Side-chain chemistry at an antibody interface with a clostridial UPF0033 domain

A surface that mixes exposed hydrocarbon with charges of both signs poses a difficult chemical problem, because a binder must cover the nonpolar parts without stranding the charges beside them. The site studied here, on a UPF0033 domain-containing protein from Clostridia, was such a surface, with leucine-rich helices bordered by glutamates, lysines and loops. Every structure and binding outcome described here was computed, and none was measured.

The target sequence was: MIWELISFGEICPLPLLKAIEKYKKMEKGDVLKIVVDHSCSLKNIQEYFLKLNCSVEIDEVLNGVWEIYIKK

The starting antibody Fv was: VH: EVQLVQSGPEVKKPGASIKVSCRASGYTFTKYVMTWVRQAPGQGLEWMGWIIVEYGYANSAQKFQGRVTMTTDTSTSTAYMEVRSLRSDDTAVYYCARADPDDPYSLSLAYWGQGTLVTVSS VL: DIVMTQSPLSLPVTLGQPASISCRSSRGVVTRKGTNVLNWFQQRPGQSPRRLIHNASNRSSGVPDRFSGSGSRTDFTLKISRVEAEDVGVYYCMQIYDEPPTFGQGTKVEIK

A model of the two together, with the target as the first chain:
Amino acid sequence: MIWELISFGEICPLPLLKAIEKYKKMEKGDVLKIVVDHSCSLKNIQEYFLKLNCSVEIDEVLNGVWEIYIKK
Amino acid sequence: EVQLVQSGPEVKKPGASIKVSCRASGYTFTKYVMTWVRQAPGQGLEWMGWIIVEYGYANSAQKFQGRVTMTTDTSTSTAYMEVRSLRSDDTAVYYCARADPDDPYSLSLAYWGQGTLVTVSS
Amino acid sequence: DIVMTQSPLSLPVTLGQPASISCRSSRGVVTRKGTNVLNWFQQRPGQSPRRLIHNASNRSSGVPDRFSGSGSRTDFTLKISRVEAEDVGVYYCMQIYDEPPTFGQGTKVEIK
Repeated sequence: MIWELISFGEICPLPLLKAIEKYKKMEKGDVLKIVVDHSCSLKNIQEYFLKLNCSVEIDEVLNGVWEIYIKK
Repeated sequence: EVQLVQSGPEVKKPGASIKVSCRASGYTFTKYVMTWVRQAPGQGLEWMGWIIVEYGYANSAQKFQGRVTMTTDTSTSTAYMEVRSLRSDDTAVYYCARADPDDPYSLSLAYWGQGTLVTVSS
Repeated sequence: DIVMTQSPLSLPVTLGQPASISCRSSRGVVTRKGTNVLNWFQQRPGQSPRRLIHNASNRSSGVPDRFSGSGSRTDFTLKISRVEAEDVGVYYCMQIYDEPPTFGQGTKVEIK
């Protein structure tokens, strides 16, 4: 199952907090797709979920817009 | 009433560590981000970092990474900020500050502790 | 890092007269949703900072209506319509748009 979080115009640490709330509801093997437009969120989200031993994949899909994929 | 009560002033020698406490009351401690800011004597304000209390995730300014650790004890509603390998230019008043009640996950510094003077001298 | 530049750095004012403090950021501090994430703080002598204004123009709870904030993107202003003796202190702008959050150098307001 793919969960989605759109976090445009939101600043750190708000996108991370929303990502964690979605992640808590996910089942093992689910993927969370996060769309952010603020680079500090890349660092916070990647660092947090790597410490949980999640696979984290980041793509810059437009200039200044990133998609982050977290697998539970 | 929201209160942030910090530990008292301290004098330290270069190379030592300091751990400043910030005891919170009057609100749900785990629902807010706690921020640390310092002010050298006669100088302006400098952001040090924040901790998301509920999840124990801390982020500090790059200049402090490797020397600063931010933690909490939710059983006592207390935030801690430790600076290791102190130098004379770490002499400052250290403040804890809490987010706005209308945006509990924001870095907006609506409420401030009274400050803790840390003096580093040989 | 976003540099916040305040002017003037020292502002002697006559009691009862208006005061105006400028804050300029090196980059826009406005989100895609149009929010200017710029705060103003007052630090009275010997006290902790107190937030006056959030999001450029929103007066914080308990702050007298003689304080107002305005501006957008890179240019912001804090105004005191009629300065009172209790307004002596240092005023700081702060952006929280990008990490690290940064403060201006401060503007010292004093009664002349």

Numbering runs sequentially along each chain. Binder residues are marked VH or VL, and unmarked residues belong to the target. In the starting model, VH CDR-H2 lay across the helices around Leu16, Leu17 and Tyr48, CDR-H3 reached Pro13 and Leu17, and the VL loops met Gly9, Ile11, Asp37 and His38. Each candidate was built from, and compared with, the best design so far, called the working design.

Given VH tyrosine 105 to asparagine and VL lysine 33 to leucine, the binder was predicted to bind far worse. VH Tyr105 had rested on Leu17, while VL Lys33 had grazed Phe8 and Gly9. The candidate had no reliable modelled pose, so its contacts could not be read, and neither edit could be blamed alone.

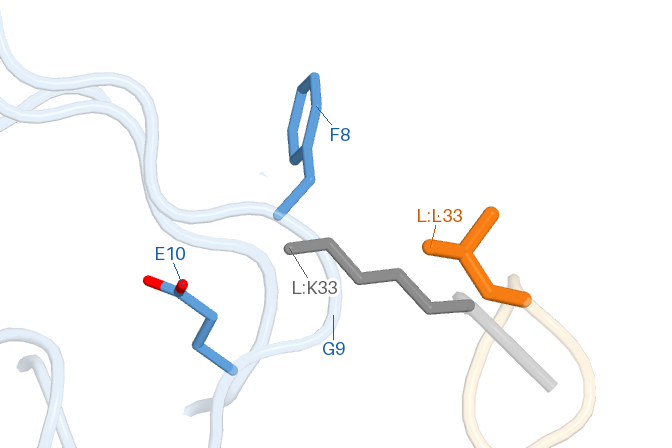
VL lysine 33 to leucine near Phe8, Gly9 and Glu10, overlaid on the earlier pose, with the old side chain gray, the new one orange and target residues blue. In every panel, a dashed line is a polar contact in that particular model; the text counts only contacts that most of the models share.

The predicted result of VL threonine 31 to arginine with VL aspartate 98 to serine was a large setback. The original residues had lain against Gly9 and His38, respectively. Again no dependable pose emerged. A long arginine may have been hard to accommodate beside Gly9, but the paired edit left that uncertain.

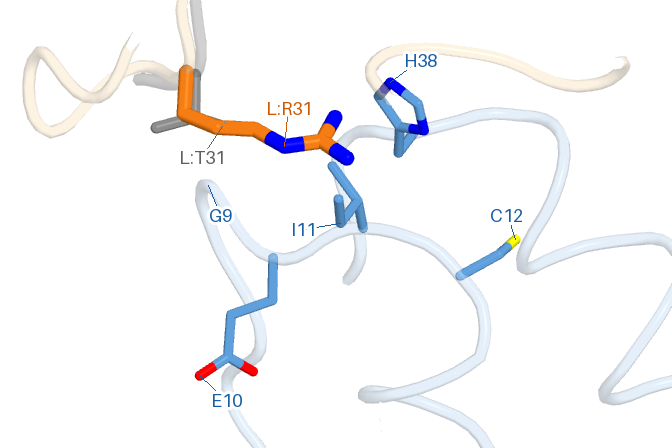
VL threonine 31 to arginine near Gly9, Ile11 and His38, overlaid on the earlier pose.

Relative to the working design, VH tyrosine 55 to leucine with VH leucine 107 to proline gave a poorer predicted binder. VH Tyr55 had spanned Leu17, Ile20, Lys24 and Tyr48 and hydrogen-bonded to Glu21, whereas leucine, with no polar group, retained only Ile20. VH Pro107 merely brushed Cys12 and Pro13, although VH Ile52 now reached Pro13. Either edit could have caused the decline.

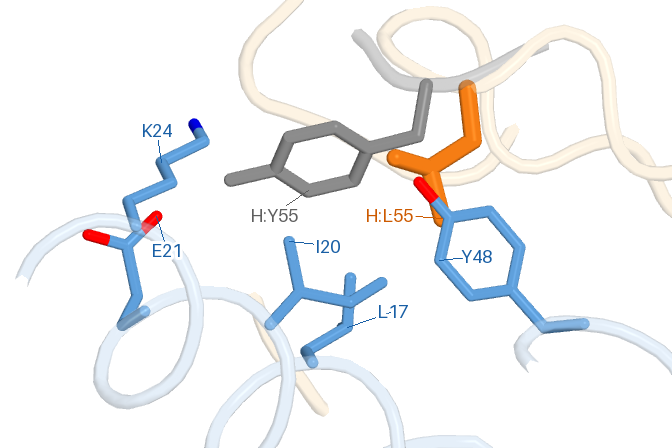
VH tyrosine 55 to leucine, with Leu17, Ile20, Glu21, Lys24 and Tyr48.

The next edit, VH leucine 107 to glutamine, helped predicted binding. Leucine had pressed against Pro13, but glutamine only skimmed Cys12. VH Ile52 moved its contact from Leu17 to Pro13, and VH Glu54 lost its salt bridge to Lys24. These contacts offered no clear explanation for the gain. The candidate became the working design.

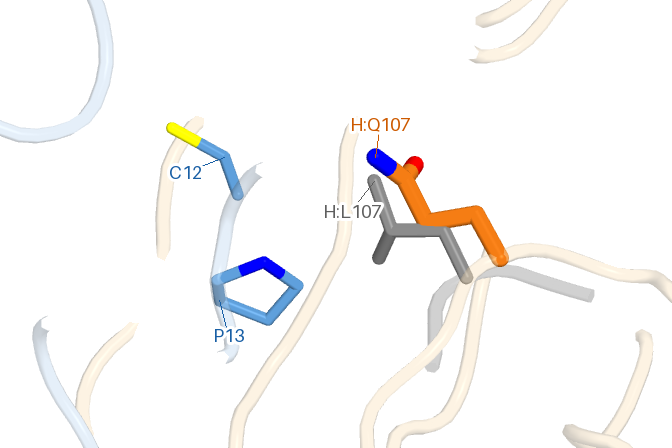
VH leucine 107 to glutamine beside Cys12 and Pro13.

Swapping VL arginine 32 to tyrosine left the binder much weaker in the prediction. Arginine had formed a salt bridge with Asp37. Tyrosine still touched Asp37 and reached Leu62 and Val65, but could not complement the charge. The pose shifted, breaking the VL Lys33 salt bridge to Glu10 and the VH Tyr57 hydrogen bond to Glu47. The arginine's ion pair therefore appeared to help hold the Fv in register.

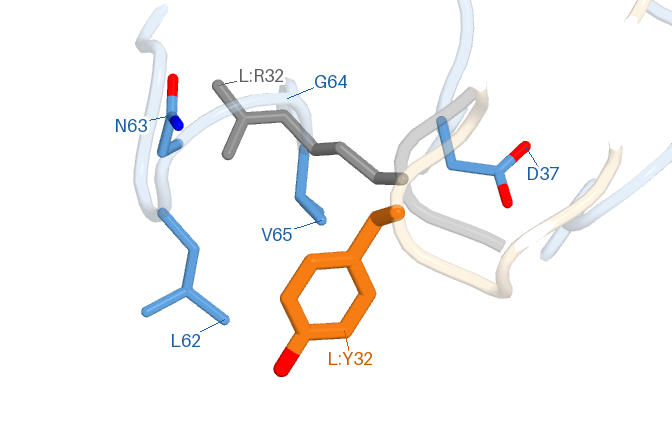
VL arginine 32 to tyrosine near Asp37, Leu62 and Val65, with the old binder overlaid on the new pose.

With VH tyrosine 55 to lysine, the binder was expected to bind worse. Lysine kept the contacts with Leu17 and Ile20 and replaced the hydrogen bond to Glu21 with a salt bridge, but it also brought a positive charge close to Lys24. Across the interface, the salt bridges to Asp37 and Glu10 disappeared. Repulsion and these distant losses plausibly outweighed the new ion pair.

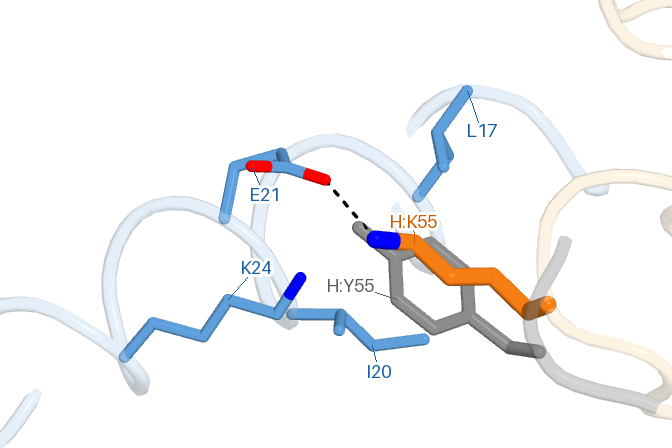
VH tyrosine 55 to lysine among Leu17, Ile20, Glu21 and Lys24.

For VH tyrosine 55 to aspartate, the computed change was about neutral. Aspartate gave up Leu17, Ile20 and Glu21 and instead hydrogen-bonded to Tyr48. VH Val33 and VH Ile52 took up Leu17, which VH Tyr105 released, and VH Glu54 regained its salt bridge with Lys24. Such compensation may explain why a ring was dispensable here. The working design kept its tyrosine.

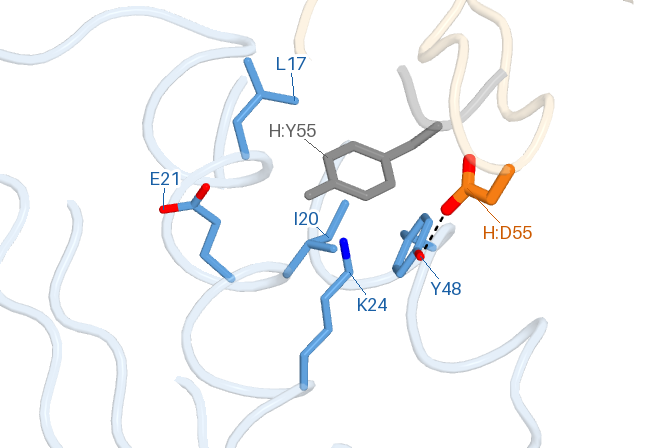
VH tyrosine 55 to aspartate, with Leu17, Ile20, Glu21, Lys24 and Tyr48.

Compared with the working design, VL lysine 33 to proline made a roughly equivalent predicted binder. The salt bridge to Glu10 gave way to contact between proline and Gly9. VL Glu99 gained contact with Cys12, while VL Tyr97 lost its backbone hydrogen bond to His38. The Glu10 ion pair thus seemed replaceable, perhaps because exposed salt bridges gain little over solvation by water. The edit was not retained.

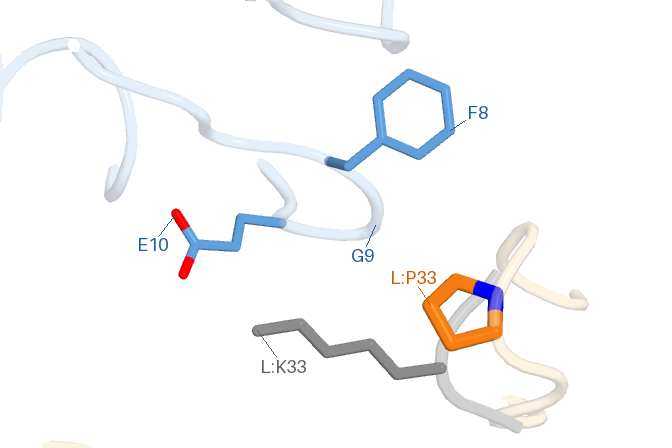
VL lysine 33 to proline beside Phe8, Gly9 and Glu10.

Another candidate carried VL tyrosine 97 to asparagine, which aided predicted binding. Tyrosine had leaned on His38 and hydrogen-bonded to it through the backbone. Asparagine preserved that bond and added one from its side chain, suggesting that the imidazole was better served by a compact polar partner than by an aromatic ring. This edit joined VH Gln107 in the working design.

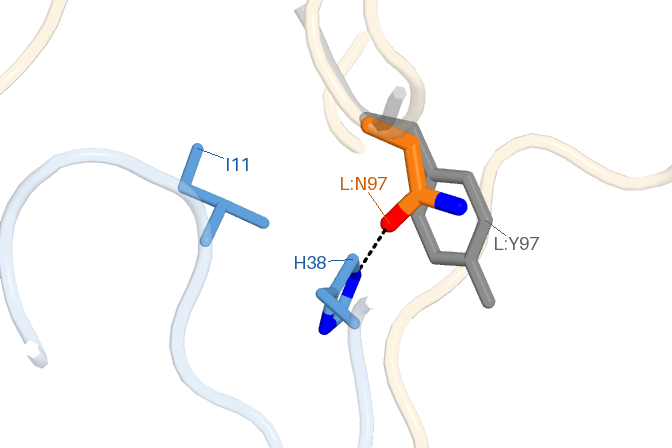
VL tyrosine 97 to asparagine near Ile11 and His38.

Introducing VH tyrosine 55 to tryptophan and VL asparagine 97 to arginine left a much weaker predicted binder. Tryptophan kept Ile20 and Lys24 but lost Leu17. Arginine touched and hydrogen-bonded to His38, yet the backbone bond was gone, as was the VL Lys33 salt bridge to Glu10. Both side chains were larger and may have fitted poorly, though their effects could not be separated.

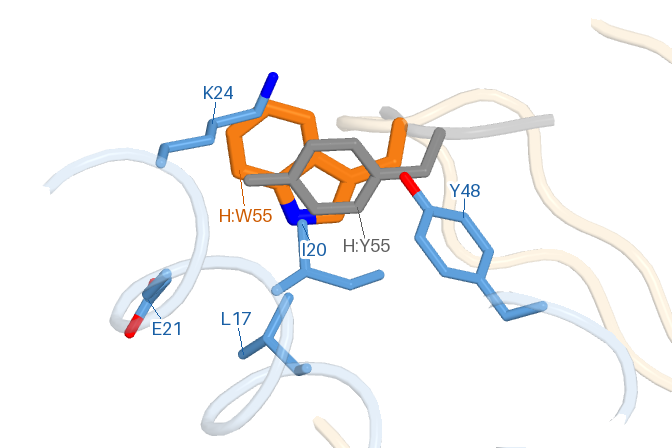
VH tyrosine 55 to tryptophan, with Leu17, Ile20, Glu21, Lys24 and Tyr48.

Given VH serine 106 to tyrosine, the binder was expected to bind about as well as before. Serine had made no consistent contact, whereas tyrosine lay against Ile11 and Leu14, and VH Tyr55 regained its hydrogen bond to Glu21. The contacts did not reveal why this extra nonpolar coverage brought no benefit, and serine was kept.

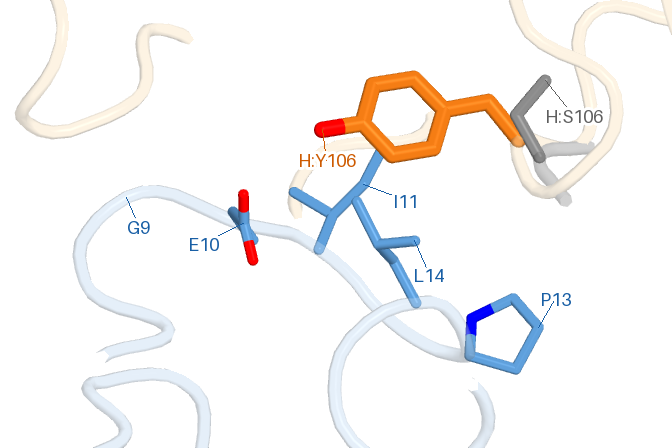
VH serine 106 to tyrosine near Gly9, Ile11, Pro13 and Leu14.

The predicted effect of reverting VH glutamine 107 to leucine was essentially neutral. Both residues only grazed Cys12, and leucine did not recover its original hold on Pro13. Hydrogen bonds appeared from VH Tyr55 to Glu21 and Lys24 and from VH Tyr57 to Asn44. Glutamine stayed, but its earlier advantage seemed to depend on the surrounding sequence or pose.

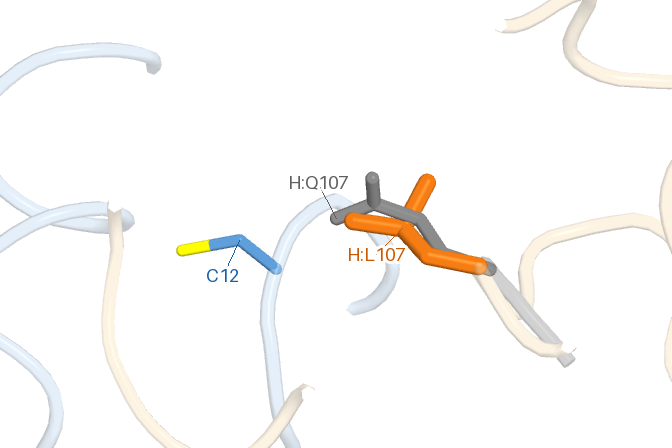
VH glutamine 107 to leucine beside Cys12.

Against the working design, VL threonine 31 to asparagine with VL asparagine 97 to phenylalanine produced a poorer predicted binder. VL Asn31 stayed against Gly9 and added a hydrogen bond to its backbone. VL Phe97 rested on His38 and kept the backbone bond, but could not supply the side-chain bond. That loss agreed with the earlier preference for asparagine over tyrosine, although the edit at VL position 31 may also have contributed.

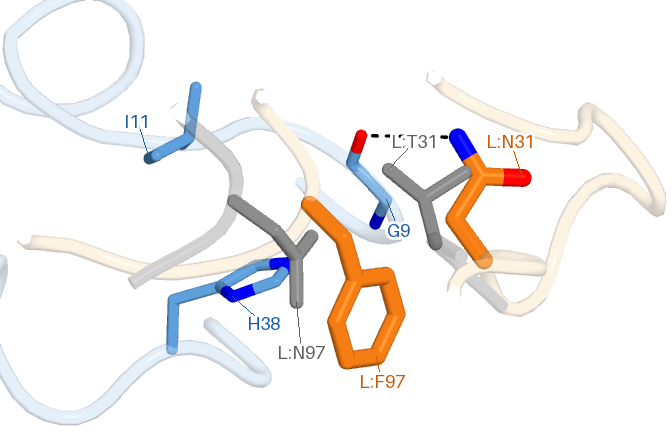
VL asparagine 97 to phenylalanine and VL threonine 31 to asparagine, with Gly9, Ile11 and His38.

The pairing of VH tyrosine 105 to asparagine with VL glutamate 99 to glutamine hurt predicted binding severely. VH Asn105 still touched Leu14 and Leu17, as tyrosine had, and VL Gln99 kept Cys40 while adding Cys12. The contacts alone did not account for the loss. A small amide probably covers leucines less effectively than a ring, and both candidates carrying VH Asn105 fared far worse, but that edit was never tested alone.

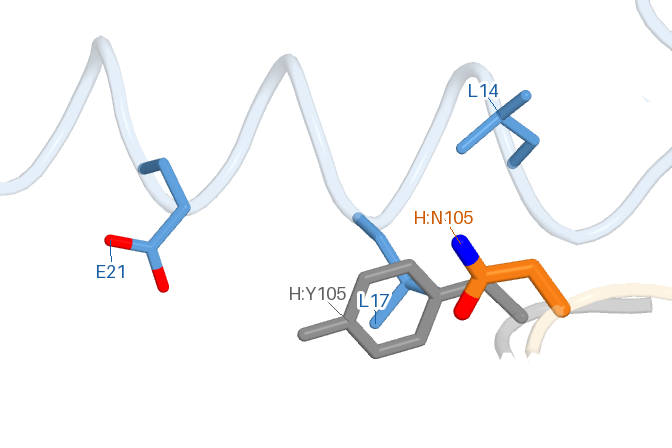
VH tyrosine 105 to asparagine near Leu14, Leu17 and Glu21.

Substituting VH tyrosine 57 to phenylalanine and VH aspartate 100 to threonine left the binder stronger in the prediction. Phenylalanine remained against Leu16, Glu47 and Tyr48, while losing the Asn44 contact and the hydrogen bond to Glu47. Neither residue at VH position 100 touched the target consistently. Removing a hydroxyl may have eased desolvation, or removing a charge may have altered CDR-H3, so the credit could not be assigned. Both edits were carried forward.

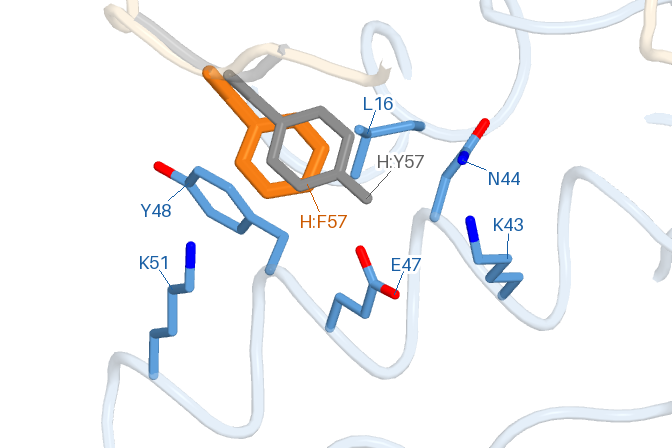
VH tyrosine 57 to phenylalanine among Leu16, Asn44, Glu47 and Tyr48.

With VL threonine 31 to histidine, the binder was predicted to bind far worse. Threonine had sat against Gly9, but histidine found no steady contact. VL Arg32 and VL Thr35 engaged Gly9 instead, while VL Arg32 no longer lay against Asp37 and VL Lys33 lost its salt bridge to Glu10. The bulkier ring probably disturbed the seating of CDR-L1, and threonine was kept.

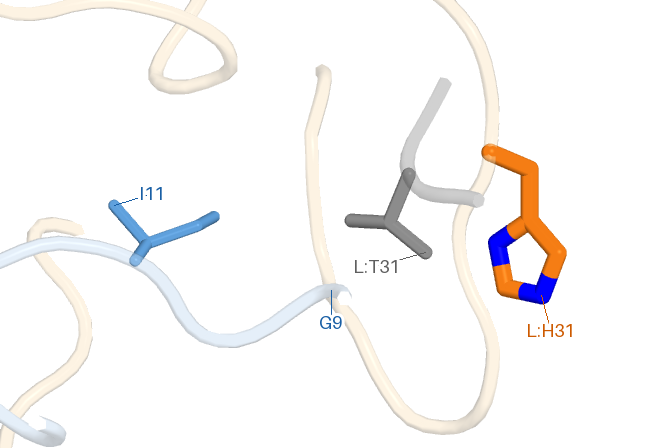
VL threonine 31 to histidine near Gly9 and Ile11.

The best design overall combined VH Phe57, VH Thr100, VH Gln107 and VL Asn97. It was predicted to bind far better than the starting Fv, with a confidently modelled interface.

Its sequence was: VH: EVQLVQSGPEVKKPGASIKVSCRASGYTFTKYVMTWVRQAPGQGLEWMGWIIVEYGFANSAQKFQGRVTMTTDTSTSTAYMEVRSLRSDDTAVYYCARATPDDPYSQSLAYWGQGTLVTVSS VL: DIVMTQSPLSLPVTLGQPASISCRSSRGVVTRKGTNVLNWFQQRPGQSPRRLIHNASNRSSGVPDRFSGSGSRTDFTLKISRVEAEDVGVYYCMQINDEPPTFGQGTKVEIK

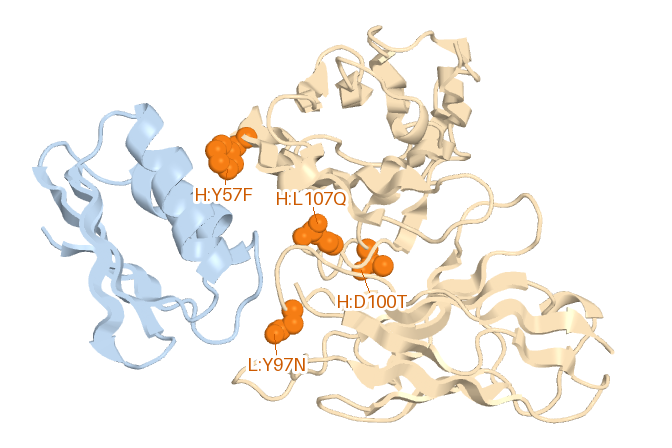
The final complex, with the target pale blue, the binder pale orange and side chains differing from the start as orange spheres.

Taken together, the predictions favored nonpolar cover over the helices and specific polar partners along the loops. VH Phe57 covered Leu16 and Tyr48 without needing a hydroxyl, and VH Tyr105 covered Leu14 and Leu17, although neither preference was isolated. VH Trp50, VH Ile52 and VL Ile96 supplied further nonpolar contact but were never varied. At the loops, the models favored a small threonine at VL 31 against Gly9, a positively charged arginine at VL 32 for Asp37, and a compact hydrogen-bonding asparagine at VL 97 for His38. There was more latitude at VL 33, VH 106 and VH 107, and VH 55 accepted tyrosine or aspartate. The predictions argued against bulk at VL 31, loss of the charge facing Asp37, a lysine at VH 55 beside Lys24 and, more tentatively, replacing the ring at VH 105 with a small amide.